User: The target is an MqsR family toxin from a type II toxin-antitoxin system of an unclassified Variovorax, and the binder is a nanobody.

Target: MLRLGRISFKPDDSAMEKSKPRWSLSVVRALAVEGRWAVSHSALAGAARLGLDAAGLLRLVMALGSADFHRSMNRAADRRSWQDVYRTAGATGCVELKLSAQAELLIASCQACRP

Starting nanobody: QVQLVESGGGLVQAGGSLRLSCAASGITPSIRLMGWYRQAPGKERELVAGINLNDGYTYYADSVKGRFTISRDNAKNTVYLQMNSLKPEDTAVYYCAADDPRRYSDSYWGQGTQVTVSS

Folding the sequences together gives this model.
């Protein structure tokens, strides 16, 4: 007689990864232009290390194209934790941005791309 | 050596139209945004309209939506601002700008062209 085992559910960020952005760049850009955007403290700190102020971050977002999209990921079990990851050229090399656009545009992370 | 030269400014009565041109030279593929900013006396420079050079996405300040249209001529590296239904509040020096990701805080700027809208 086979024993029924429990299936353990463990979130896997790579399994939650998507090849399409959660929010279109049209939506992202519209929120930015409407002034409905914010930058997290960690994104501001990361941007400063790269020579970016908040205005520079906004211009970087407005310059994004679909080819810059890297992946979409969810770091939590709920559907409200999605982030779109973009990689683009910056003054000191590749820059990685993490964005969400629920009620407003949030620039959640800005850092140098990892190898 | 990006160079931006604005033209087309002038004096116009309220309700009138003007078309600004920005002739760009030295544009590289790394420059992804061009646009128009304006500065009225005693005010800070503000965005008027912009265009993403890679996919053609256009965006506008609320104060000009429906009245102004940004466009480009890919063959000539020229960006235009068609300004219709002009108001005295539109009076400003208009600047063409080009953004290179490598110059985050420091866009390339033209010298500006004056637009004056009389009532």
């Amino acid at each position: 007689m086979l024993r029924l085992g429990r299936i353990s559910f463990k979130p896997d960020d790579s399994a939650m990864e998507k090849s399409k952005p959660r929010w279109s760049l049209s939506v992202v850009r519209a929120l930015a232009v409407e002034g409905r955007w914010a930058v997290s403290h960690s994104a501001l700190a990361g941007a400063a290390r790269l020579g970016l102020d908040a205005a520079g971050l906004l211009r970087l977002v407005m310059a994004l194209g679909s080819a810059d999209f890297h992946r979409s990921m969810n770091r939590a079990a709920d559907r409200r934790s999605w982030q779109d990851v973009y990689r683009t050229a910056g003054a000191t090399g590749c820059v990685e941005l993490k964005l969400s656009a629920q009620a407003e545009l949030l620039i959640a992370s800005c850092q140098a791309c990892r190898p | 050596q990006v160079q931006l030269v604005e033209s087309g400014g002038g004096l116009v009565q309220a309700g009138g139209s003007l078309r600004l041109s920005c002739a760009a030279s030295g544009i590289t593929p790394s420059i992804r945004l061009m646009g128009w900013y304006r500065q009225a006396p005693g005010k800070e420079r503000e965005l008027v309209a912009g265009i993403n050079l890679n996919d053609g996405y256009t965006y506008y300040a609320d104060s000009v939506k429906g009245r102004f249209t940004i466009s480009r001529d890919n063959a000539k590296n020229t960006v235009y601002l068609q300004m219709n239904s002009l108001k005295p509040e539109d009076t400003a020096v208009y600047y063409c700008a080009a953004d290179d990701p490598r110059r985050y805080s420091d866009s390339y700027w033209g010298q500006g062209t004056q637009v004056t809208v009389s009532s």

How does this design sit?

Reply: With residues numbered sequentially along each chain, the binder's Leu33, Tyr57 and Tyr59 gather around target Met62, while Tyr104 rests against target Leu52, Gly90 and Ala91. Binder Arg32, Asp55 and Asp99 form salt bridges with target Asp68, Arg29 and Arg59, respectively. All structures and effects here are computed by comparing modelled interfaces, not measured.

User: What does Pro101Asp do?

Reply: It is predicted to diminish binding sharply. Pro101, in CDR3, only grazes target Leu60 and Ala89 through Ala91, and the candidate has no reliable pose. A negative charge may suit that largely nonpolar patch poorly.

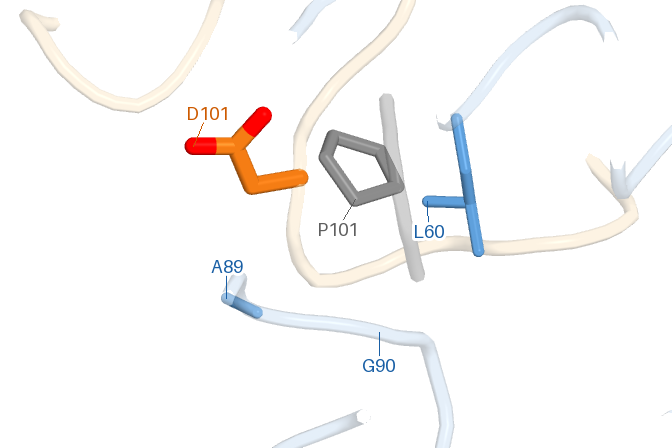
Pro101Asp near target Leu60, Ala89 and Gly90, with the old side chain gray, the new one orange and target residues blue. Each close-up shows one of several predicted models, with close polar atoms joined by dashes; the description keeps to bonds found in a majority of the models.

User: And Leu33Tyr?

Reply: This mutation is predicted to diminish binding greatly. Leu33, in CDR1, lies against target Met62 and Ala63. With tyrosine the complex becomes uncertain, perhaps because the ring needs more room.

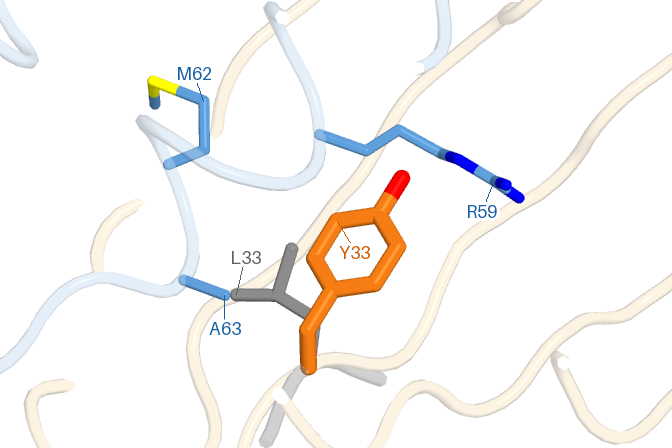
Leu33Tyr beside target Arg59, Met62 and Ala63.

User: How about Tyr57Met + Tyr59Thr + Ser107Gln?

Reply: Together they are predicted to diminish binding severely. The CDR2 tyrosines cover target Ser26, Arg29, Val33 and Met62, while Ser107 just brushes target Arg59. No dependable pose remains. Losing both rings is a plausible cause, though no mutation is isolated.

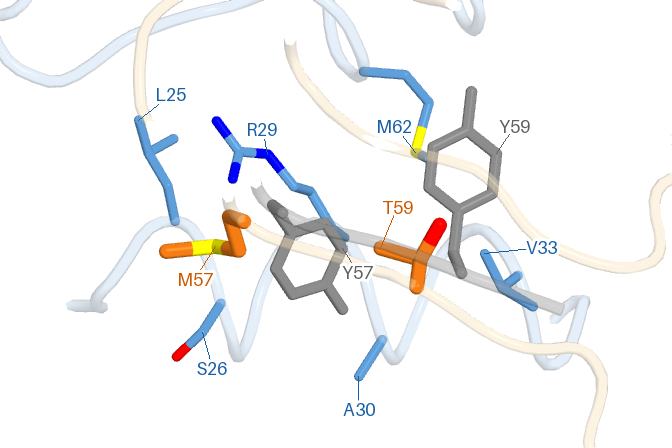
Tyr57Met + Tyr59Thr with target Ser26, Arg29, Val33 and Met62.

User: What happens with Arg32Val?

Reply: Predicted binding is essentially unchanged. Valine keeps the CDR1 contact with target Ala63 but loses the salt bridge to target Asp68, and binder Arg102 leaves target Ala91. That bridge looks dispensable here. The starting design remains the incumbent.

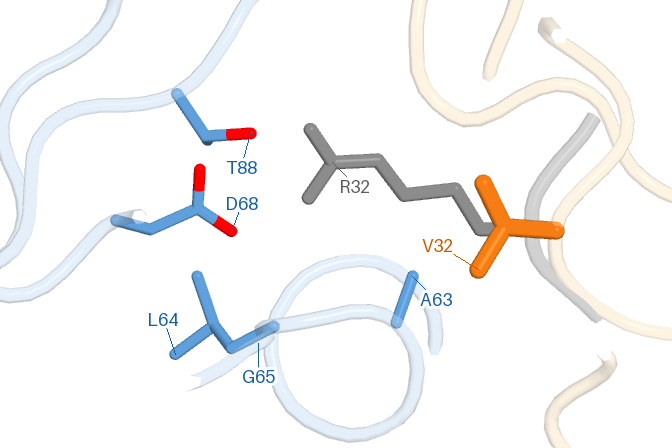
Arg32Val near target Ala63, Asp68 and Thr88.

User: And Asn54Arg?

Reply: It is predicted to boost binding, and becomes the incumbent. Asn54, in CDR2, has no lasting target contact. The longer, positive arginine forms a salt bridge with target Asp68 and a hydrogen bond to the backbone of target Ala63, which probably explains the gain. Binder Arg32 now bonds to target Thr88 instead of Asp68.

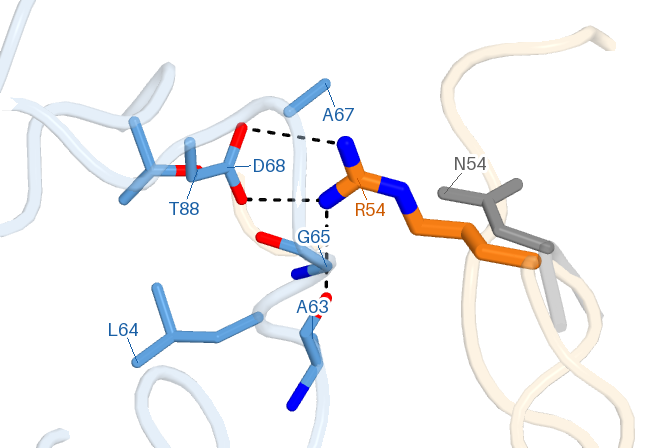
Asn54Arg with target Ala63, Leu64 and Asp68.

User: What about Arg32Tyr + Arg54Trp?

Reply: The pair is predicted to diminish binding drastically. It removes the arginines that engage target Thr88, Ala63 and Asp68, and the pose becomes unreliable. Tryptophan cannot form Arg54's salt bridge, but either mutation could contribute.

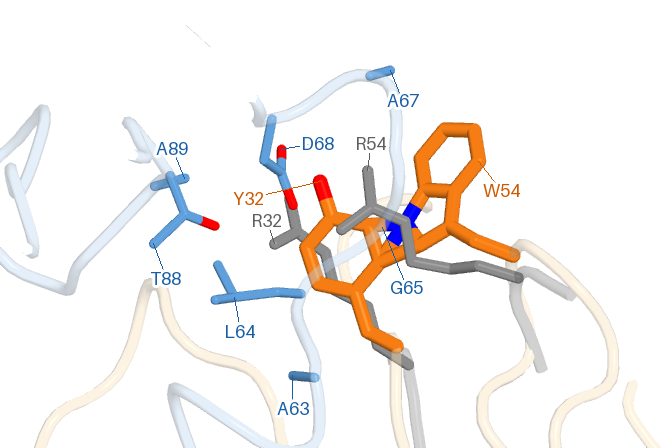
Arg32Tyr + Arg54Trp near target Ala63, Asp68 and Thr88.

User: How does Arg32Glu fare?

Reply: Reversing this charge is predicted to diminish binding steeply. Arg32 touches target Ala63 and bonds to Thr88, whereas the glutamate candidate cannot be placed with confidence. Since neutral valine is tolerated in the starting design, repulsion from target Asp68 is a reasonable inference.

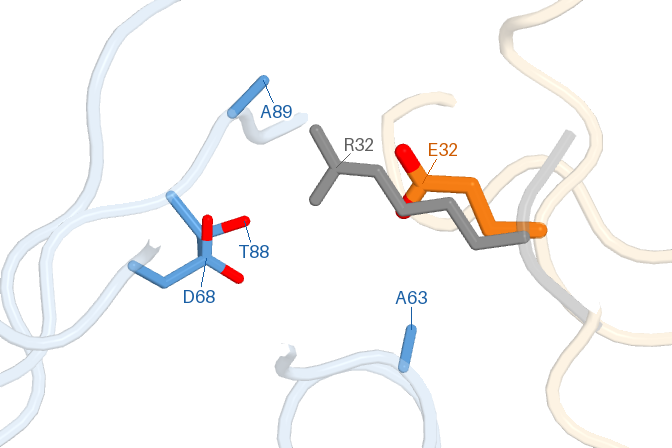
Arg32Glu beside target Ala63, Asp68 and Thr88.

User: And Tyr104Phe + Ser105Gly + Asp106Tyr?

Reply: These are predicted to boost binding, and all enter the incumbent. Phe104 keeps target Ala91 but gives up the tyrosine's contacts with target Gly51, Leu52 and Arg59. Positions 105 and 106 stop brushing that arginine, and Tyr106 skims target Gly56. Meanwhile, binder Tyr37 and Ser107 gain hydrogen bonds to Arg59. This rearrangement around CDR3 may account for the gain, which belongs to the set as a whole.

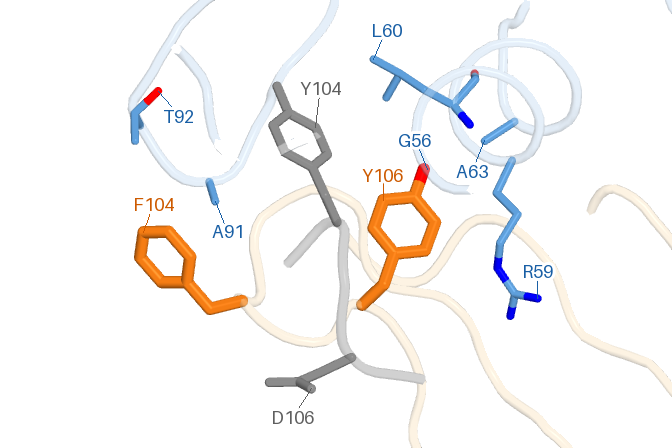
Tyr104Phe + Asp106Tyr near target Gly56, Arg59 and Ala91, with the old binder laid onto the new pose.

User: What comes of Arg32Asn + Tyr106Arg?

Reply: The combination is predicted to diminish binding. Asn32 holds target Ala63 but loses Thr88, and Arg106 finds no stable partner. Binder Leu33 gains target Arg59, but binder Tyr37 and Ser107 lose their bonds to it, and binder Arg102 leaves target Ala89. Adding positive charge near Arg59 may be unfavorable, although the two mutations are not separated.

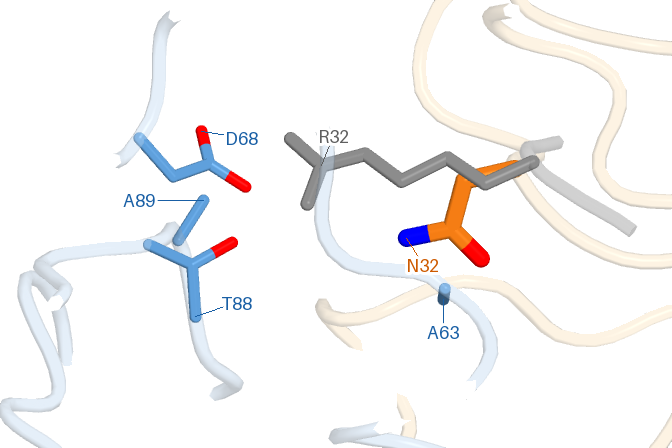
Arg32Asn with target Ala63, Asp68 and Thr88.

User: And Tyr57Asn?

Reply: That alone is predicted to diminish binding heavily. Tyr57 lies along the target helix at Ser26 and Arg29, and asparagine leaves no trustworthy pose. A small amide probably cannot replace the ring's broad packing surface.

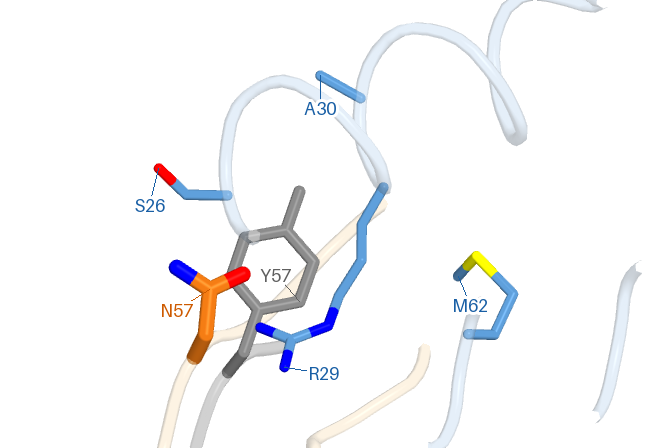
Tyr57Asn beside target Ser26, Arg29 and Met62.

User: What about Arg32Tyr + Pro101Gln?

Reply: This candidate is predicted to boost binding and takes over as incumbent. Gln101 retains proline's backbone hydrogen bond with target Ala91, adding packing against target Ala89 and a bond to its backbone. Tyr32 keeps target Ala63 but not Thr88. Binder Leu33 gains target Arg59, and binder Phe104 gains target Leu50 and Leu52, while the Tyr37, Arg102 and Ser107 contacts on the binder drop away. A neutral amide may suit this exposed backbone, though the credit is shared.

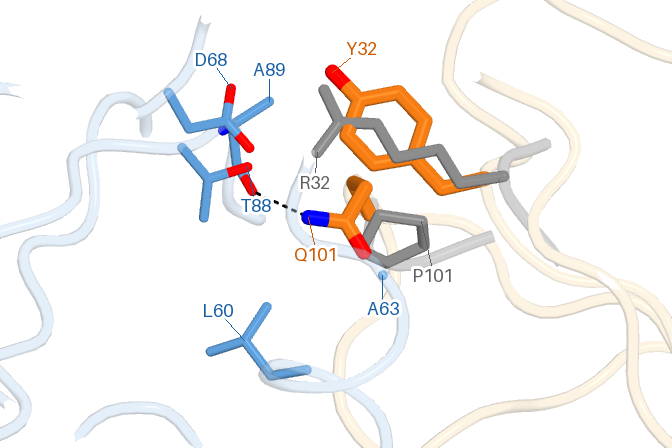
Arg32Tyr + Pro101Gln with target Ala63, Thr88 and Ala89.

User: How does Arg54Ile do?

Reply: It is predicted to diminish binding dramatically. Isoleucine can neither pair with target Asp68 nor donate a side-chain hydrogen bond to target Ala63, and the pose turns doubtful. The design appears to rely on this arginine.

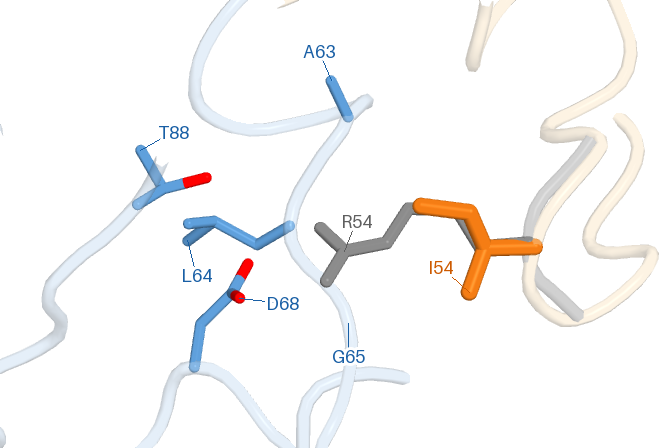
Arg54Ile near target Ala63 and Asp68, with the variant laid onto the earlier design's pose.

User: And Leu33Pro + Tyr59Glu?

Reply: Both together are predicted to diminish binding by a wide margin. Leu33 contacts target Arg59, Met62 and Ala63, and binder Tyr59 covers target Val33 and Met62. The candidate has no convincing pose. Proline could distort CDR1, or glutamate could clash chemically with the hydrophobic patch.

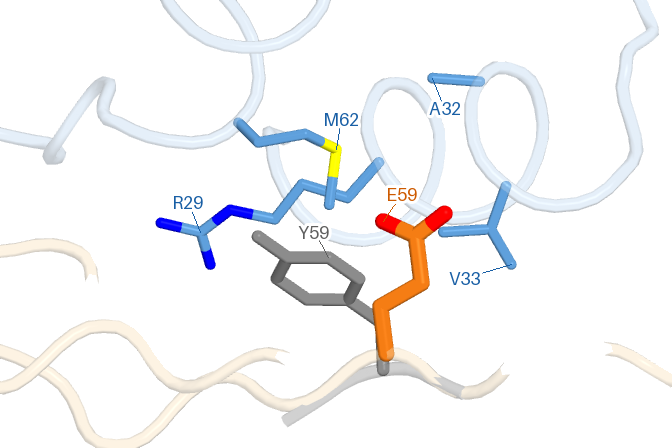
Tyr59Glu near target Val33 and Met62, with the variant laid onto the earlier design's pose.

User: What does Gly105Asn do?

Reply: It is predicted to boost binding and joins the incumbent. Glycine hardly reaches target Gly51 and Leu52. Asparagine hydrogen-bonds to the backbone of target Gly51 and Asp53 and nestles against Leu52 and Asp53, so its amide seems well matched to this loop. Binder Phe104 trades target Leu60 and Val95 for Ala91, and binder Tyr57 gains target Ser26.

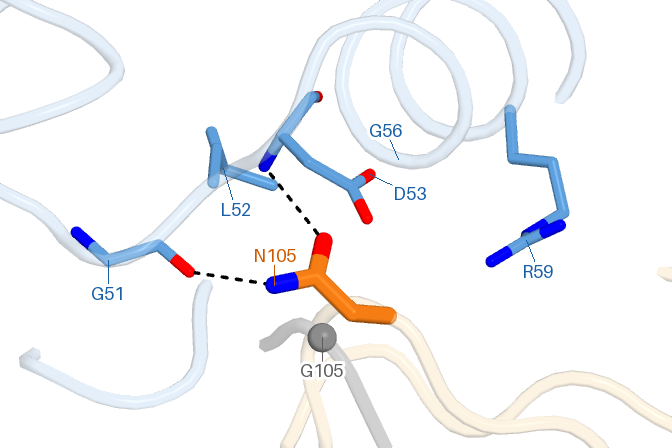
Gly105Asn with target Gly51, Leu52 and Asp53.

User: And Tyr32Phe?

Reply: Removing the hydroxyl is predicted to diminish binding substantially. Both rings touch target Ala63, and the only contact lost is binder Asn105's packing on target Asp53. The contacts do not explain so large a drop.

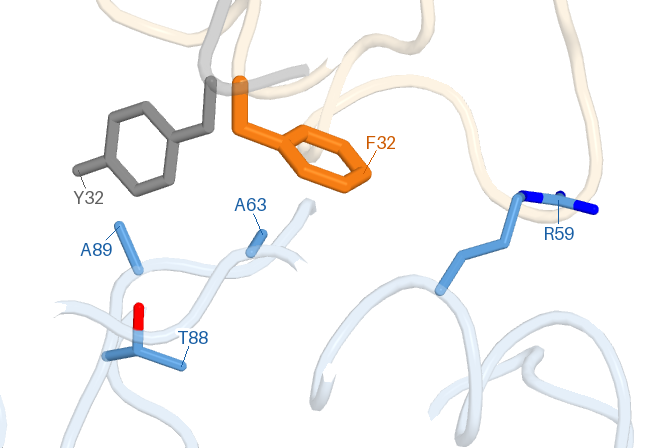
Tyr32Phe beside target Ala63, Thr88 and Ala89.

User: How about Tyr59Val + Asp99Ser?

Reply: They are predicted to diminish binding strongly. Valine shrinks the cover over target Val33 and Met62, and serine removes CDR3's salt bridge to target Arg59. Either loss might explain why no reliable pose emerges.

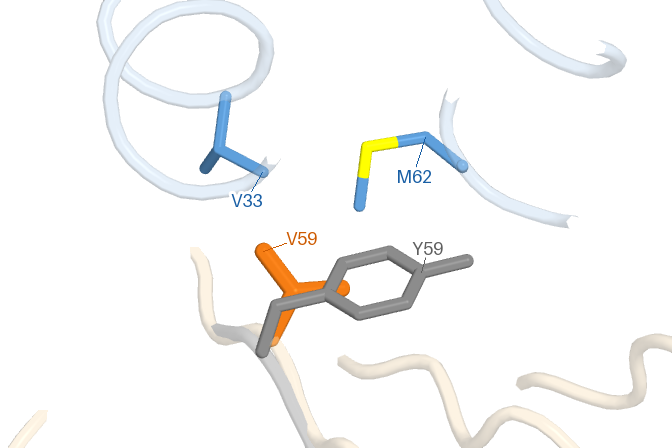
Tyr59Val near target Val33 and Met62, with the variant laid onto the earlier design's pose.

User: And Arg54Tyr + Arg102Met + Asn105Lys?

Reply: The trio is predicted to diminish binding markedly. It replaces Arg54's links to target Ala63 and Asp68, Asn105's bonds to target Gly51 and Asp53, and Arg102's faint touch on target Gly90 and Ala91. The pose is uncertain. Losing Arg54 could suffice, judging by Arg54Ile.

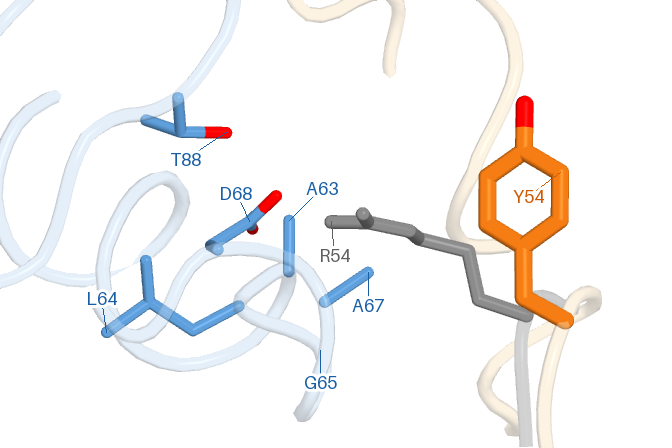
Arg54Tyr near target Ala63 and Asp68, with the variant laid onto the earlier design's pose.

User: Which design comes out best overall?

Reply: The incumbent, which differs from the start by Arg32Tyr + Asn54Arg + Pro101Gln + Tyr104Phe + Ser105Asn + Asp106Tyr. It has a confidently modelled interface and is predicted to bind far better than the start.

Final nanobody: QVQLVESGGGLVQAGGSLRLSCAASGITPSIYLMGWYRQAPGKERELVAGINLRDGYTYYADSVKGRFTISRDNAKNTVYLQMNSLKPEDTAVYYCAADDQRRFNYSYWGQGTQVTVSS

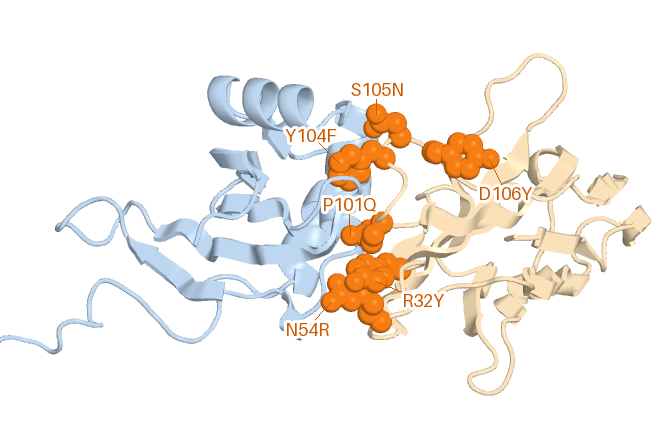
The whole final complex, with the target pale blue, the binder pale orange and side chains that differ from the start as orange spheres.

User: What does this target want from a binder?

Reply: The predictions favor hydrophobic cover over the target's helices, with binder Leu33 on Met62 and Ala63, Tyr57 along Ser26 and Arg29, and Tyr59 over Val33 and Met62. Opposite charges surround it: binder Arg54, Asp55 and Asp99 meet target Asp68, Arg29 and Arg59. Of these, only Arg54 is tested alone.

Exposed target backbone appears to suit neutral amides, with binder Asn52 at Met62 and Leu64, Gln101 at Ala89, and Asn105 at Gly51 and Asp53. Binder Phe104 adds a ring against target Leu50, Leu52 and Ala91.

On the binder, the predictions argue against acids at 32 or 101, tyrosine at 33, shrinking the CDR2 tyrosines, and replacing Arg54 with a hydrophobic residue. They also favor keeping Tyr32 over phenylalanine, for reasons the contacts leave open.